Q: How can a small protein grip a site where an exposed strand needs hydrogen-bond partners, yet greasy side chains lie among charged ones? The target is a BT-3987-like N-terminal domain-containing protein from Bacteroidales, possibly just one domain of it.

The target sequence is: MKTTINFFKIGMIALIALLSTSCDDIDSEKEWGNALLYISQSTIQSGGTNCNYTVVVKNIASDTTVVVGVYRSGLQELKAVEVNLSIDNDSLTQAIARSSDPAASSDFNIYKTAKLLPANYYTIPEKISIKNGNREGYADIILNRKALYADPFFVAGNRYILPLRISNPTRYELNSKLSLTMFIFEPF

The starting minibinder is: SEFYTLDELREFLKKRFGLDDDVDTLFNILMKRYSEELVEEAFRKMAETTEDDFTVEANGERIRIQIRESDDDPPHLSFTISSPNGKLQIIF

Predicted starting complex, target first:
């Protein structure tokens, strides 16, 4: 049961290849920084847009798991840490407002037909833990695909969004740019 | 490097992943987001190897594709595509 969850992990090497903004902002290979916590699915986007993670799901009447990861960078000792996981609806409301602003980046266009994912369509834990010695911890979004595909808004091709924020780490600090990820759910 | 047509690649992938009509859906999902040249390279790579974690490059763009099965019952096939502009997950 637990081993398949690890199949969705974003490995250290793959994540480093995707984190070009660390190389853009500082000479990261020469600065062995403090441990910073971030959502593994986050990608820094130019223009100040939100970190988007799109999930396209098949019409099947069974639940599916979408894994949320939290990663810690740096060379510090890898002690156990816990973070809170919460829904940041205010950030979603702001993204939707920007999608109607002709002066805003076109990267916000994805939010024009978007709503908050109804709470009865999913479950998530309230916390994510990273074990001693591990770089990454995981939480499962259990997504109810039967409910999604019974929903006329979703079936019409519109997006449901789960704006996930990590906060209140028991150790280390958050990467503020990578502590919010918009999980964007789309039909096939 | 191979002379496969796109239709031949689709048929191969239907067999590899057990994805009959879903291969066309996978193709269409990718075509909405990436250039045709890049999508064809991704399908070609999938047909030529059994790797479940690889990178393709075309048209000045580069993506990484990770293919996994969930530990659910029944298992769900999942594709995760990573690019500089974001990540896309496709769950069957």
């Amino acid at each position: 049961m637990k081993t398949t969850i690890n199949f969705f992990k974003i490995g250290m090497i793959a994540l480093i290849a995707l984190l070009s903004t660390s190389c853009d902002d500082i000479d990261s290979e020469k600065e062995w920084g403090n441990a910073l916590l971030y959502i593994s699915q986050s990608t820094i986007q130019s223009g100040g847009t939100n970190c988007n993670y799109t999930v396209v799901v098949k019409n099947i009447a069974s639940d599916t798991t979408v894994v949320v990861g939290v990663y810690r960078s740096g060379l510090q000792e890898l002690k156990a840490v816990e973070v809170n996981l919460s829904i940041d609806n205010d950030s979603l409301t702001q993204a939707i407002a920007r999608s109607s602003d002709p002066a805003a980046s076109s990267d916000f266009n994805i939010y024009k037909t978007a709503k908050l994912l109804p709470a009865n369509y999913y479950t998530i834990p309230e916390k994510i833990s990273i074990k001693n010695g591990n770089r990454e911890g995981y939480a499962d979004i259990i997504l109810n695909r039967k409910a999604l595909y019974a929903d006329p808004f979703f079936v019409a091709g519109n997006r449901y969004i789960l704006p996930l924020r990590i906060s209140n780490p028991t150790r280390y600090e958050l990467n503020s740019k990578l502590s919010l990820t918009m999980f964007i759910f789309e039909p096939f | 490097s191979e002379f496969y047509t796109l239709d031949e690649l689709r048929e191969f992938l239907k067999k590899r992943f057990g994805l009959d009509d879903d291969v066309d859906t996978l193709f269409n999902i990718l075509m909405k987001r990436y250039s045709e040249e890049l999508v064809e390279e991704a399908f070609r790579k999938m047909a030529e190897t059994t790797e479940d974690d690889f990178t393709v490059e075309a048209n000045g763009e580069r993506i990484r594709i990770q293919i996994r099965e969930s530990d659910d019952d029944p298992p769900h096939l999942s594709f995760t595509i990573s690019s500089p502009n974001g990540k896309l997950q496709i769950i069957f």

A: The binder's fourth strand pairs with the backbone of target T54, V56 and K58, while its second helix covers target F188 and forms salt bridges with target K58 and E186. Every structure and binding outcome here is a computer prediction, not a measurement. Each variant is compared with the parent sequence, the best design so far.

Q: Take E to N at position 69, I to W at 90 and F to I at 92. Binder E69 has no stable contact, I90 and F92 rest on target F188, and F92 also meets target K58 and R145. Does this improve binding, or is it a liability?

A: It's a large predicted liability, and no reliable bound arrangement emerges. Tryptophan may crowd the pairing strand, but the replacements cannot be judged separately.

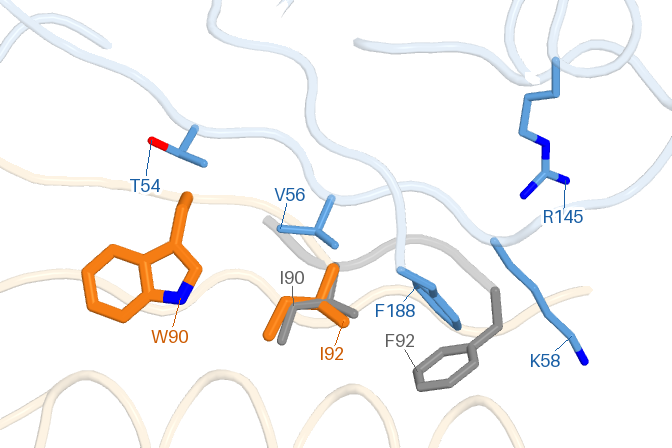
Replacements F to I at 92 and I to W at 90 are overlaid on the parent's pose, with old side chains gray, new ones orange, and target T54, V56, K58, R145 and F188 blue. Each close-up shows one of several predicted models, with close polar atoms joined by dashes; some don't hold up in repeat predictions, and the text doesn't count them.

Q: Binder loop residue D71 grazes target K2, and L88 in the fourth strand lies against target T54. After D to Y at position 71 and L to Q at 88, is binding more or less avid?

A: Far less avid, the prediction suggests, with the binder's placement uncertain. Polar glutamine may suit position 88 poorly, though the tyrosine could also contribute.

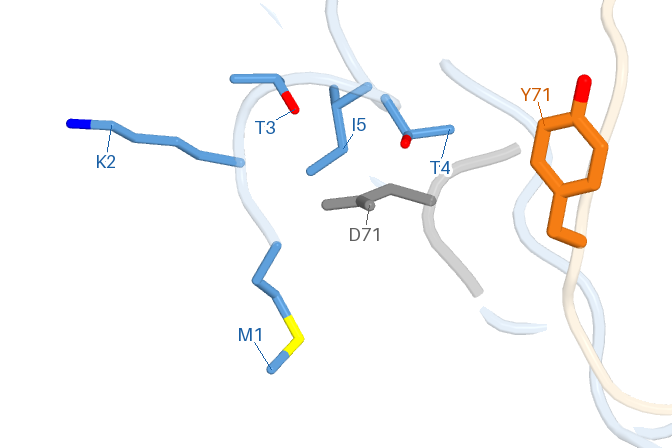
D to Y at 71 is overlaid on the parent's pose near target residues M1 through I5.

Q: In that strand, Q89 hydrogen-bonds to target Y53 and touches target V55, while I91 nestles against target V55, V57 and T64. Would Q to N at position 89 with I to E at 91 bind better or worse?

A: Much worse, as modelled, with no dependable docking. Burying a carboxylate against valines is a plausible cost.

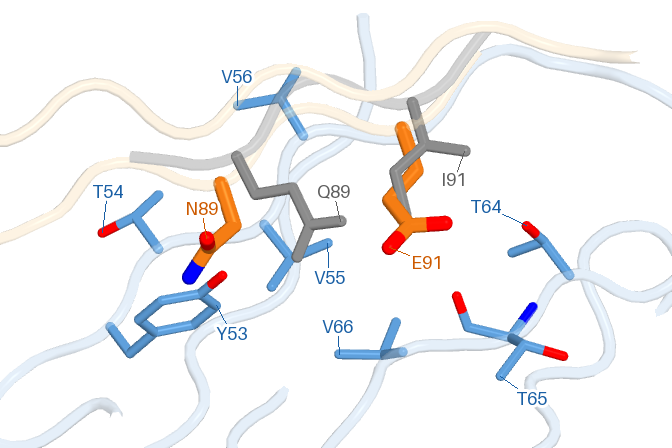
Q to N at 89 and I to E at 91 are overlaid on the parent's pose beside target Y53, V55 and T64.

Q: Binder I29, in the second helix, touches target V56 and F188, and loop residue K87 contacts target S40, Y53 and T54. After I to F at position 29 and K to E at 87, does the binder attach better?

A: No, it is expected to attach far less well, and its position is unresolved. Extra bulk, the reversed charge or both could be responsible.

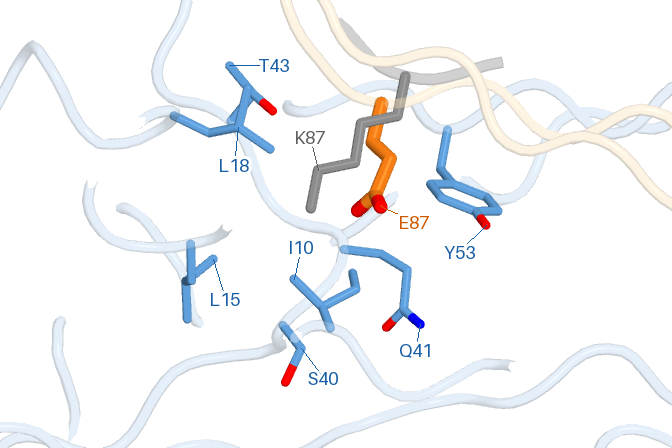
K to E at 87 is overlaid on the parent's pose near target S40, Q41, T43 and Y53.

Q: Consider L to I at position 13, T to I at 80 and L to I at 88. Binder L13 has no lasting contact, T80 in the third strand brushes target Y53, and L88 meets target T54. Improvement or liability?

A: A predicted improvement, and this becomes the parent sequence. The isoleucines keep the old contacts, while the binder shifts and its Q89 leaves target V55. Isoleucine's preference for strands may help at 88, but the contacts don't explain the gain.

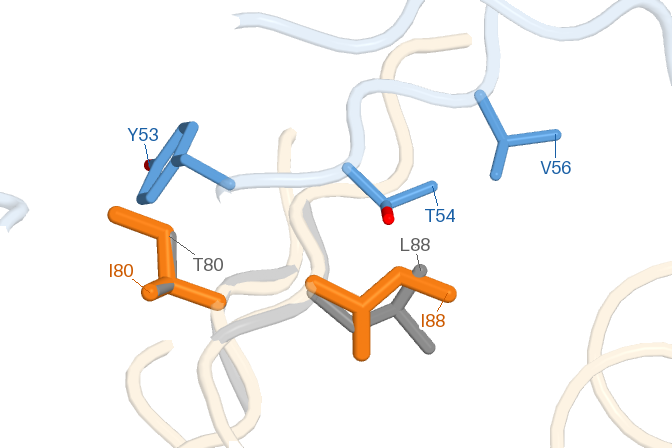
L to I at 88 and T to I at 80 appear with target Y53, T54 and V56.

Q: Binder K87 now leans on target Y53 and pairs with target T54, and terminal F92 still meets target K58, R145 and F188. After K to T at position 87 and F to K at 92, is binding more or less avid?

A: Much less avid, by computation, with no trustworthy pose. Lysine at 92 removes a hydrophobic ring and may be repelled by target K58 and R145, although its effect isn't isolated.

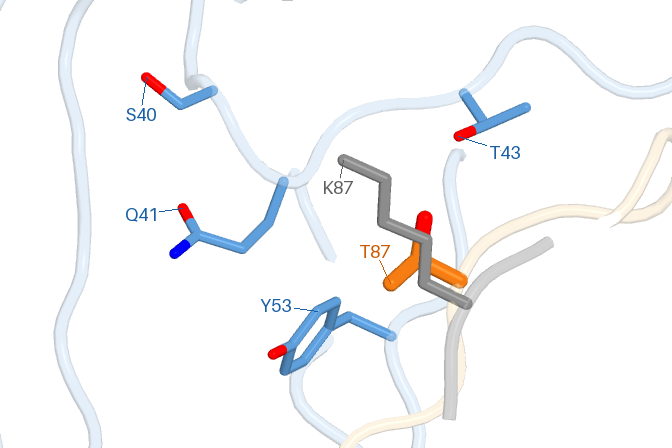
K to T at 87 is overlaid on the parent's pose beside target S40, Q41, T43 and Y53.

Q: Binder loop residue D72 hydrogen-bonds to target T64 and T65, and Q89 to target Y53. Would D to N at position 72 with Q to N at 89 bind better or worse?

A: Far worse, the prediction says. Binder N89 keeps glutamine's contacts, but N72, though still bonded to target T65, loses that residue's backbone and target T64. The pose shifts, binder H76 and I91 no longer rest on target T64, and H76 loses its bond to target R145. This suggests that aspartate, the stronger hydrogen-bond acceptor, anchors the loop, without clearing the replacement at 89.

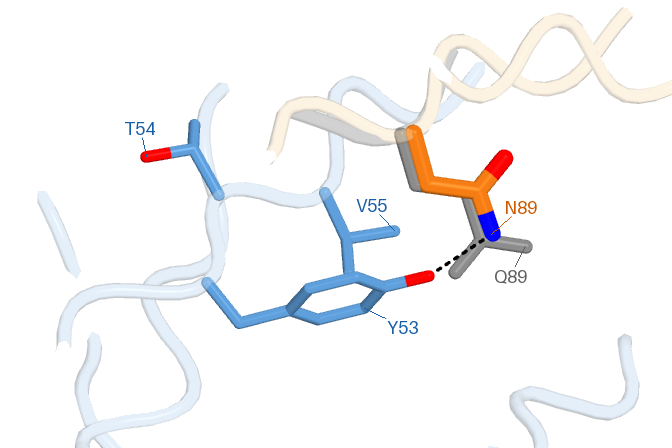
Q to N at 89 appears with target Y53, T54 and V55, with the parent overlaid on the new pose.

Q: Next come P to N at position 84, Q to K at 89 and F to Y at 92. Binder loop residue P84 skims target T43, Q89 bonds to target Y53, and F92 lies on target K58 and F188. Do these help or hurt?

A: They hurt predicted binding badly, leaving no clear placement. Lysine may fit poorly on the strand, or tyrosine's hydroxyl may be awkward to bury; the cause stays open.

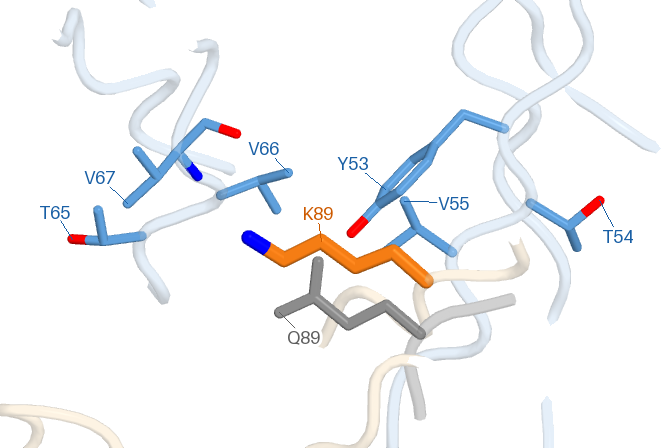
Q to K at 89 is overlaid on the parent's pose near target Y53, V55 and V66.

Q: Binder M46, in the third helix, has no stable contact, while K87 meets target Y53 and T54. After M to L at position 46 and K to P at 87, does it attach better?

A: Yes, it is predicted to, and both replacements enter the parent sequence. Binder P87 keeps the contact with target Y53 and the backbone bond to target T54, and a shift brings binder D22 against target F188. Proline's carbonyl can still accept a hydrogen bond, and its ring may stiffen the entry to the strand, though leucine could contribute too.

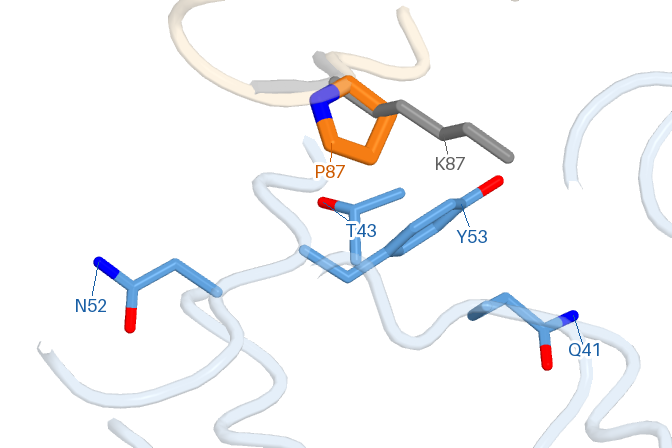
K to P at 87 appears with target Q41, T43, N52 and Y53, with the previous parent overlaid on the new pose.

Q: Binder I80 lightly brushes target I13 and Y53, and P87 sits against target Y53. Is I to T at position 80 with P to R at 87 an improvement or a liability?

A: A liability, as computed. The pose shifts, yet T80 still grazes target Y53 and R87 keeps proline's contacts. Lost rigidity or hydrophobic surface may matter more here than any particular bond.

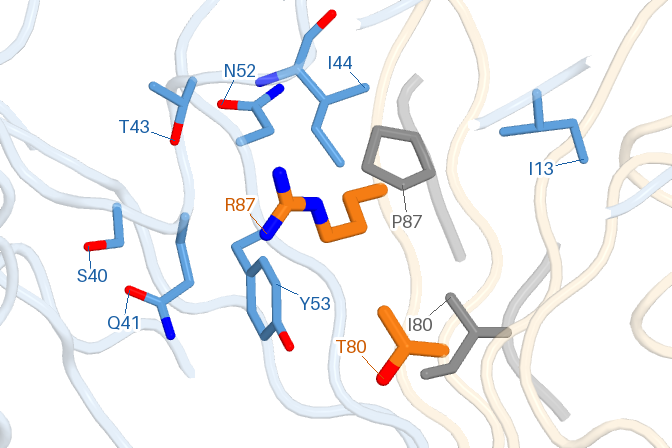
P to R at 87 and I to T at 80 appear with target I13, T43 and Y53.

Q: Binder F12 and F43, in the first and third helices, make no lasting target contact. After F to I at position 12 and F to L at 43, is binding more or less avid?

A: Apparently neither; predicted binding looks unchanged, so the parent sequence stays. Binder P87 gains a contact with target T43, without evident benefit.

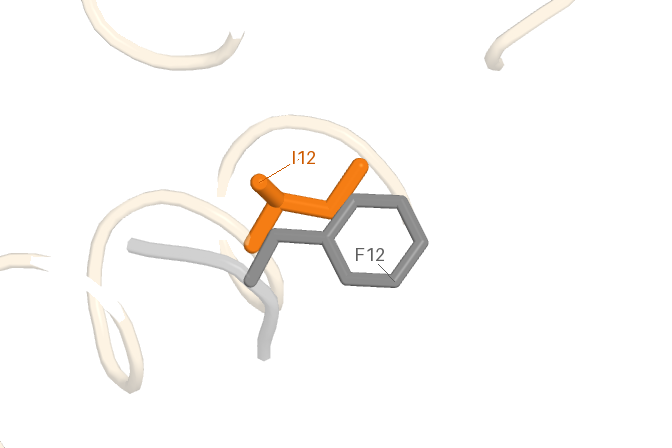
F to I at 12 is shown, with no target residue close enough to draw.

Q: Neither binder K45, in the third helix, nor P84 now touches the target consistently. Would K to E at position 45 with P to A at 84 bind better or worse?

A: About the same, as modelled, and neither is kept. The binder shifts, but both new residues stay off the interface, which probably explains the tolerance.

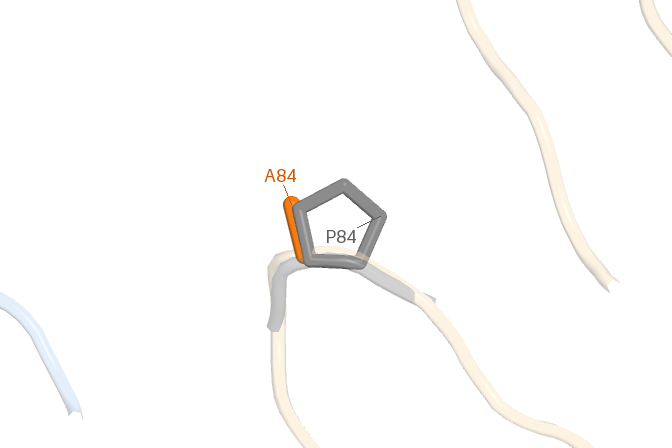
P to A at 84 is shown, with no target residue nearby.

Q: Binder K15 in the first helix, and E61 and I63 in the second strand, also lack stable contacts. After K to E at position 15, E to Q at 61 and I to L at 63, does it attach better?

A: No, it is expected to attach about as before. The new side chains don't engage the target either, and the parent sequence stands.

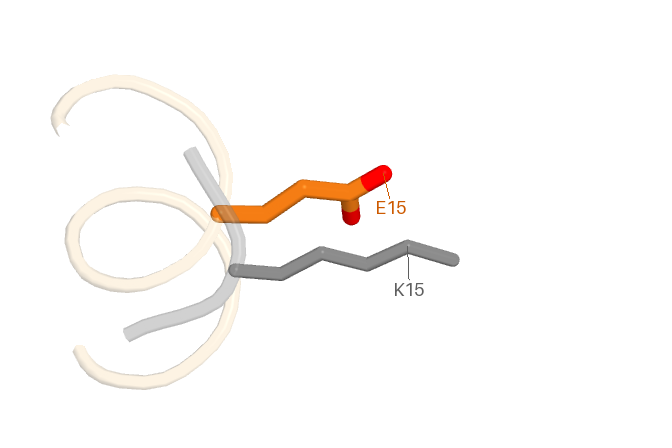
K to E at 15 is shown, with no target residue in range.

Q: Binder I67, in the second strand, has no regular target partner, while F92 rests on target F188. Does I to S at position 67 with F to L at 92 help or hurt?

A: It hurts predicted binding greatly. Binder L92 still meets target F188, and in a shifted pose S67 reaches target F7, N85 target N52 and I110, and P87 target T43. However, binder D72 loses target T64 and the backbone of target T65. Serine may loosen the sheet supporting that loop, or leucine may seat the terminus differently.

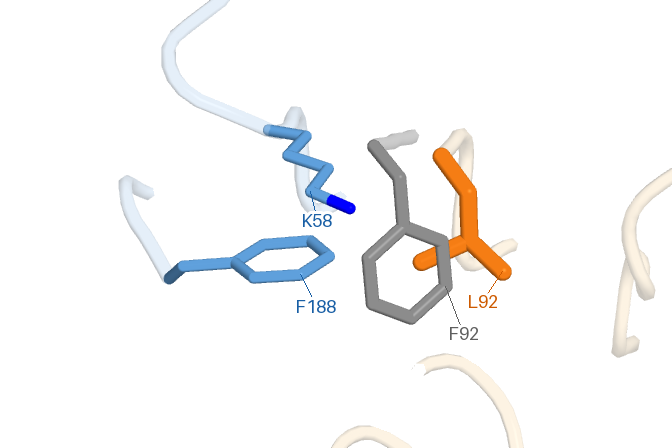
F to L at 92 appears with target K58 and F188.

Q: Binder helix residues L9 and K45 and loop residue T50 have no persistent contacts. After L to A at position 9, K to E at 45 and T to D at 50, is binding more or less avid?

A: Neither, by prediction, and these aren't kept. Binder D50 gains a backbone hydrogen bond to target N6, and P84 to target S46, but such peripheral bonds seem to add little.

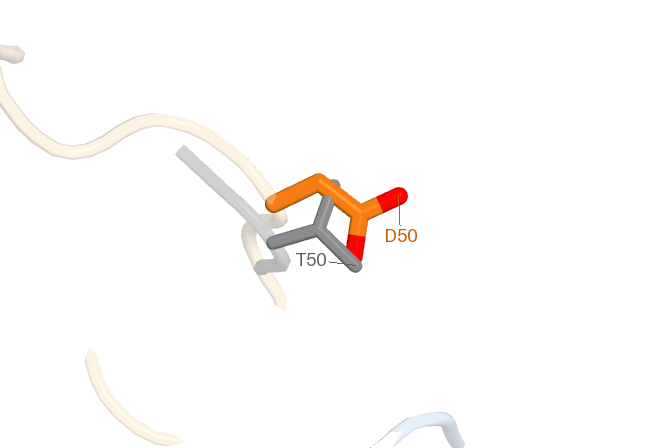
T to D at 50 is shown, with no target residue near enough to draw.

Q: Which design comes out best overall?

A: The one with L to I at 13, M to L at 46, T to I at 80, K to P at 87 and L to I at 88. It is predicted to bind better than the start, with a confidently modelled interface.

Its sequence is: SEFYTLDELREFIKKRFGLDDDVDTLFNILMKRYSEELVEEAFRKLAETTEDDFTVEANGERIRIQIRESDDDPPHLSFIISSPNGPIQIIF

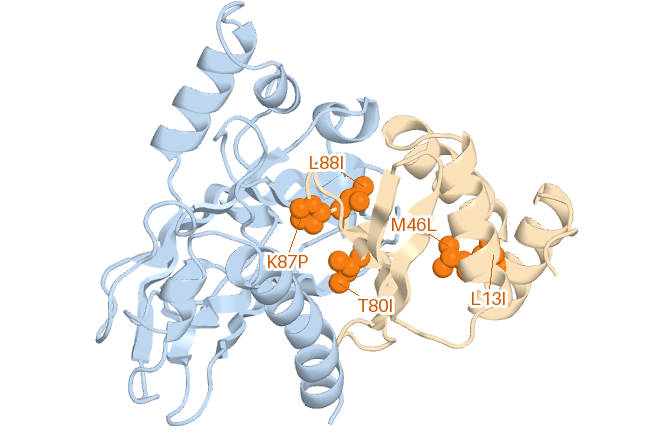
The whole final complex shows the target in pale blue and the binder in pale orange, with side chains that differ from the start as orange spheres.

Q: What does this target want from a binder?

A: The predictions favor backbone pairing between binder positions 87 to 91 and target T54, V56 and K58. Along that stretch they favor proline at 87 and glutamine at 89 against target Y53, and isoleucines at 88, 90 and 91 against the target's valines and F188. Binder T25, I29 and F92 also cover target F188, while binder D22 and R33 complement target K58 and E186. Binder D72 and H76 supply hydrogen bonds around target T64, T65 and R145.

They disfavor variants that put polar or charged groups at 88 or 91, enlarge 29 or 90, or replace D72, Q89 or F92, while several positions away from the interface tolerate change. Since the replacements come in groups, each single-position preference remains an inference.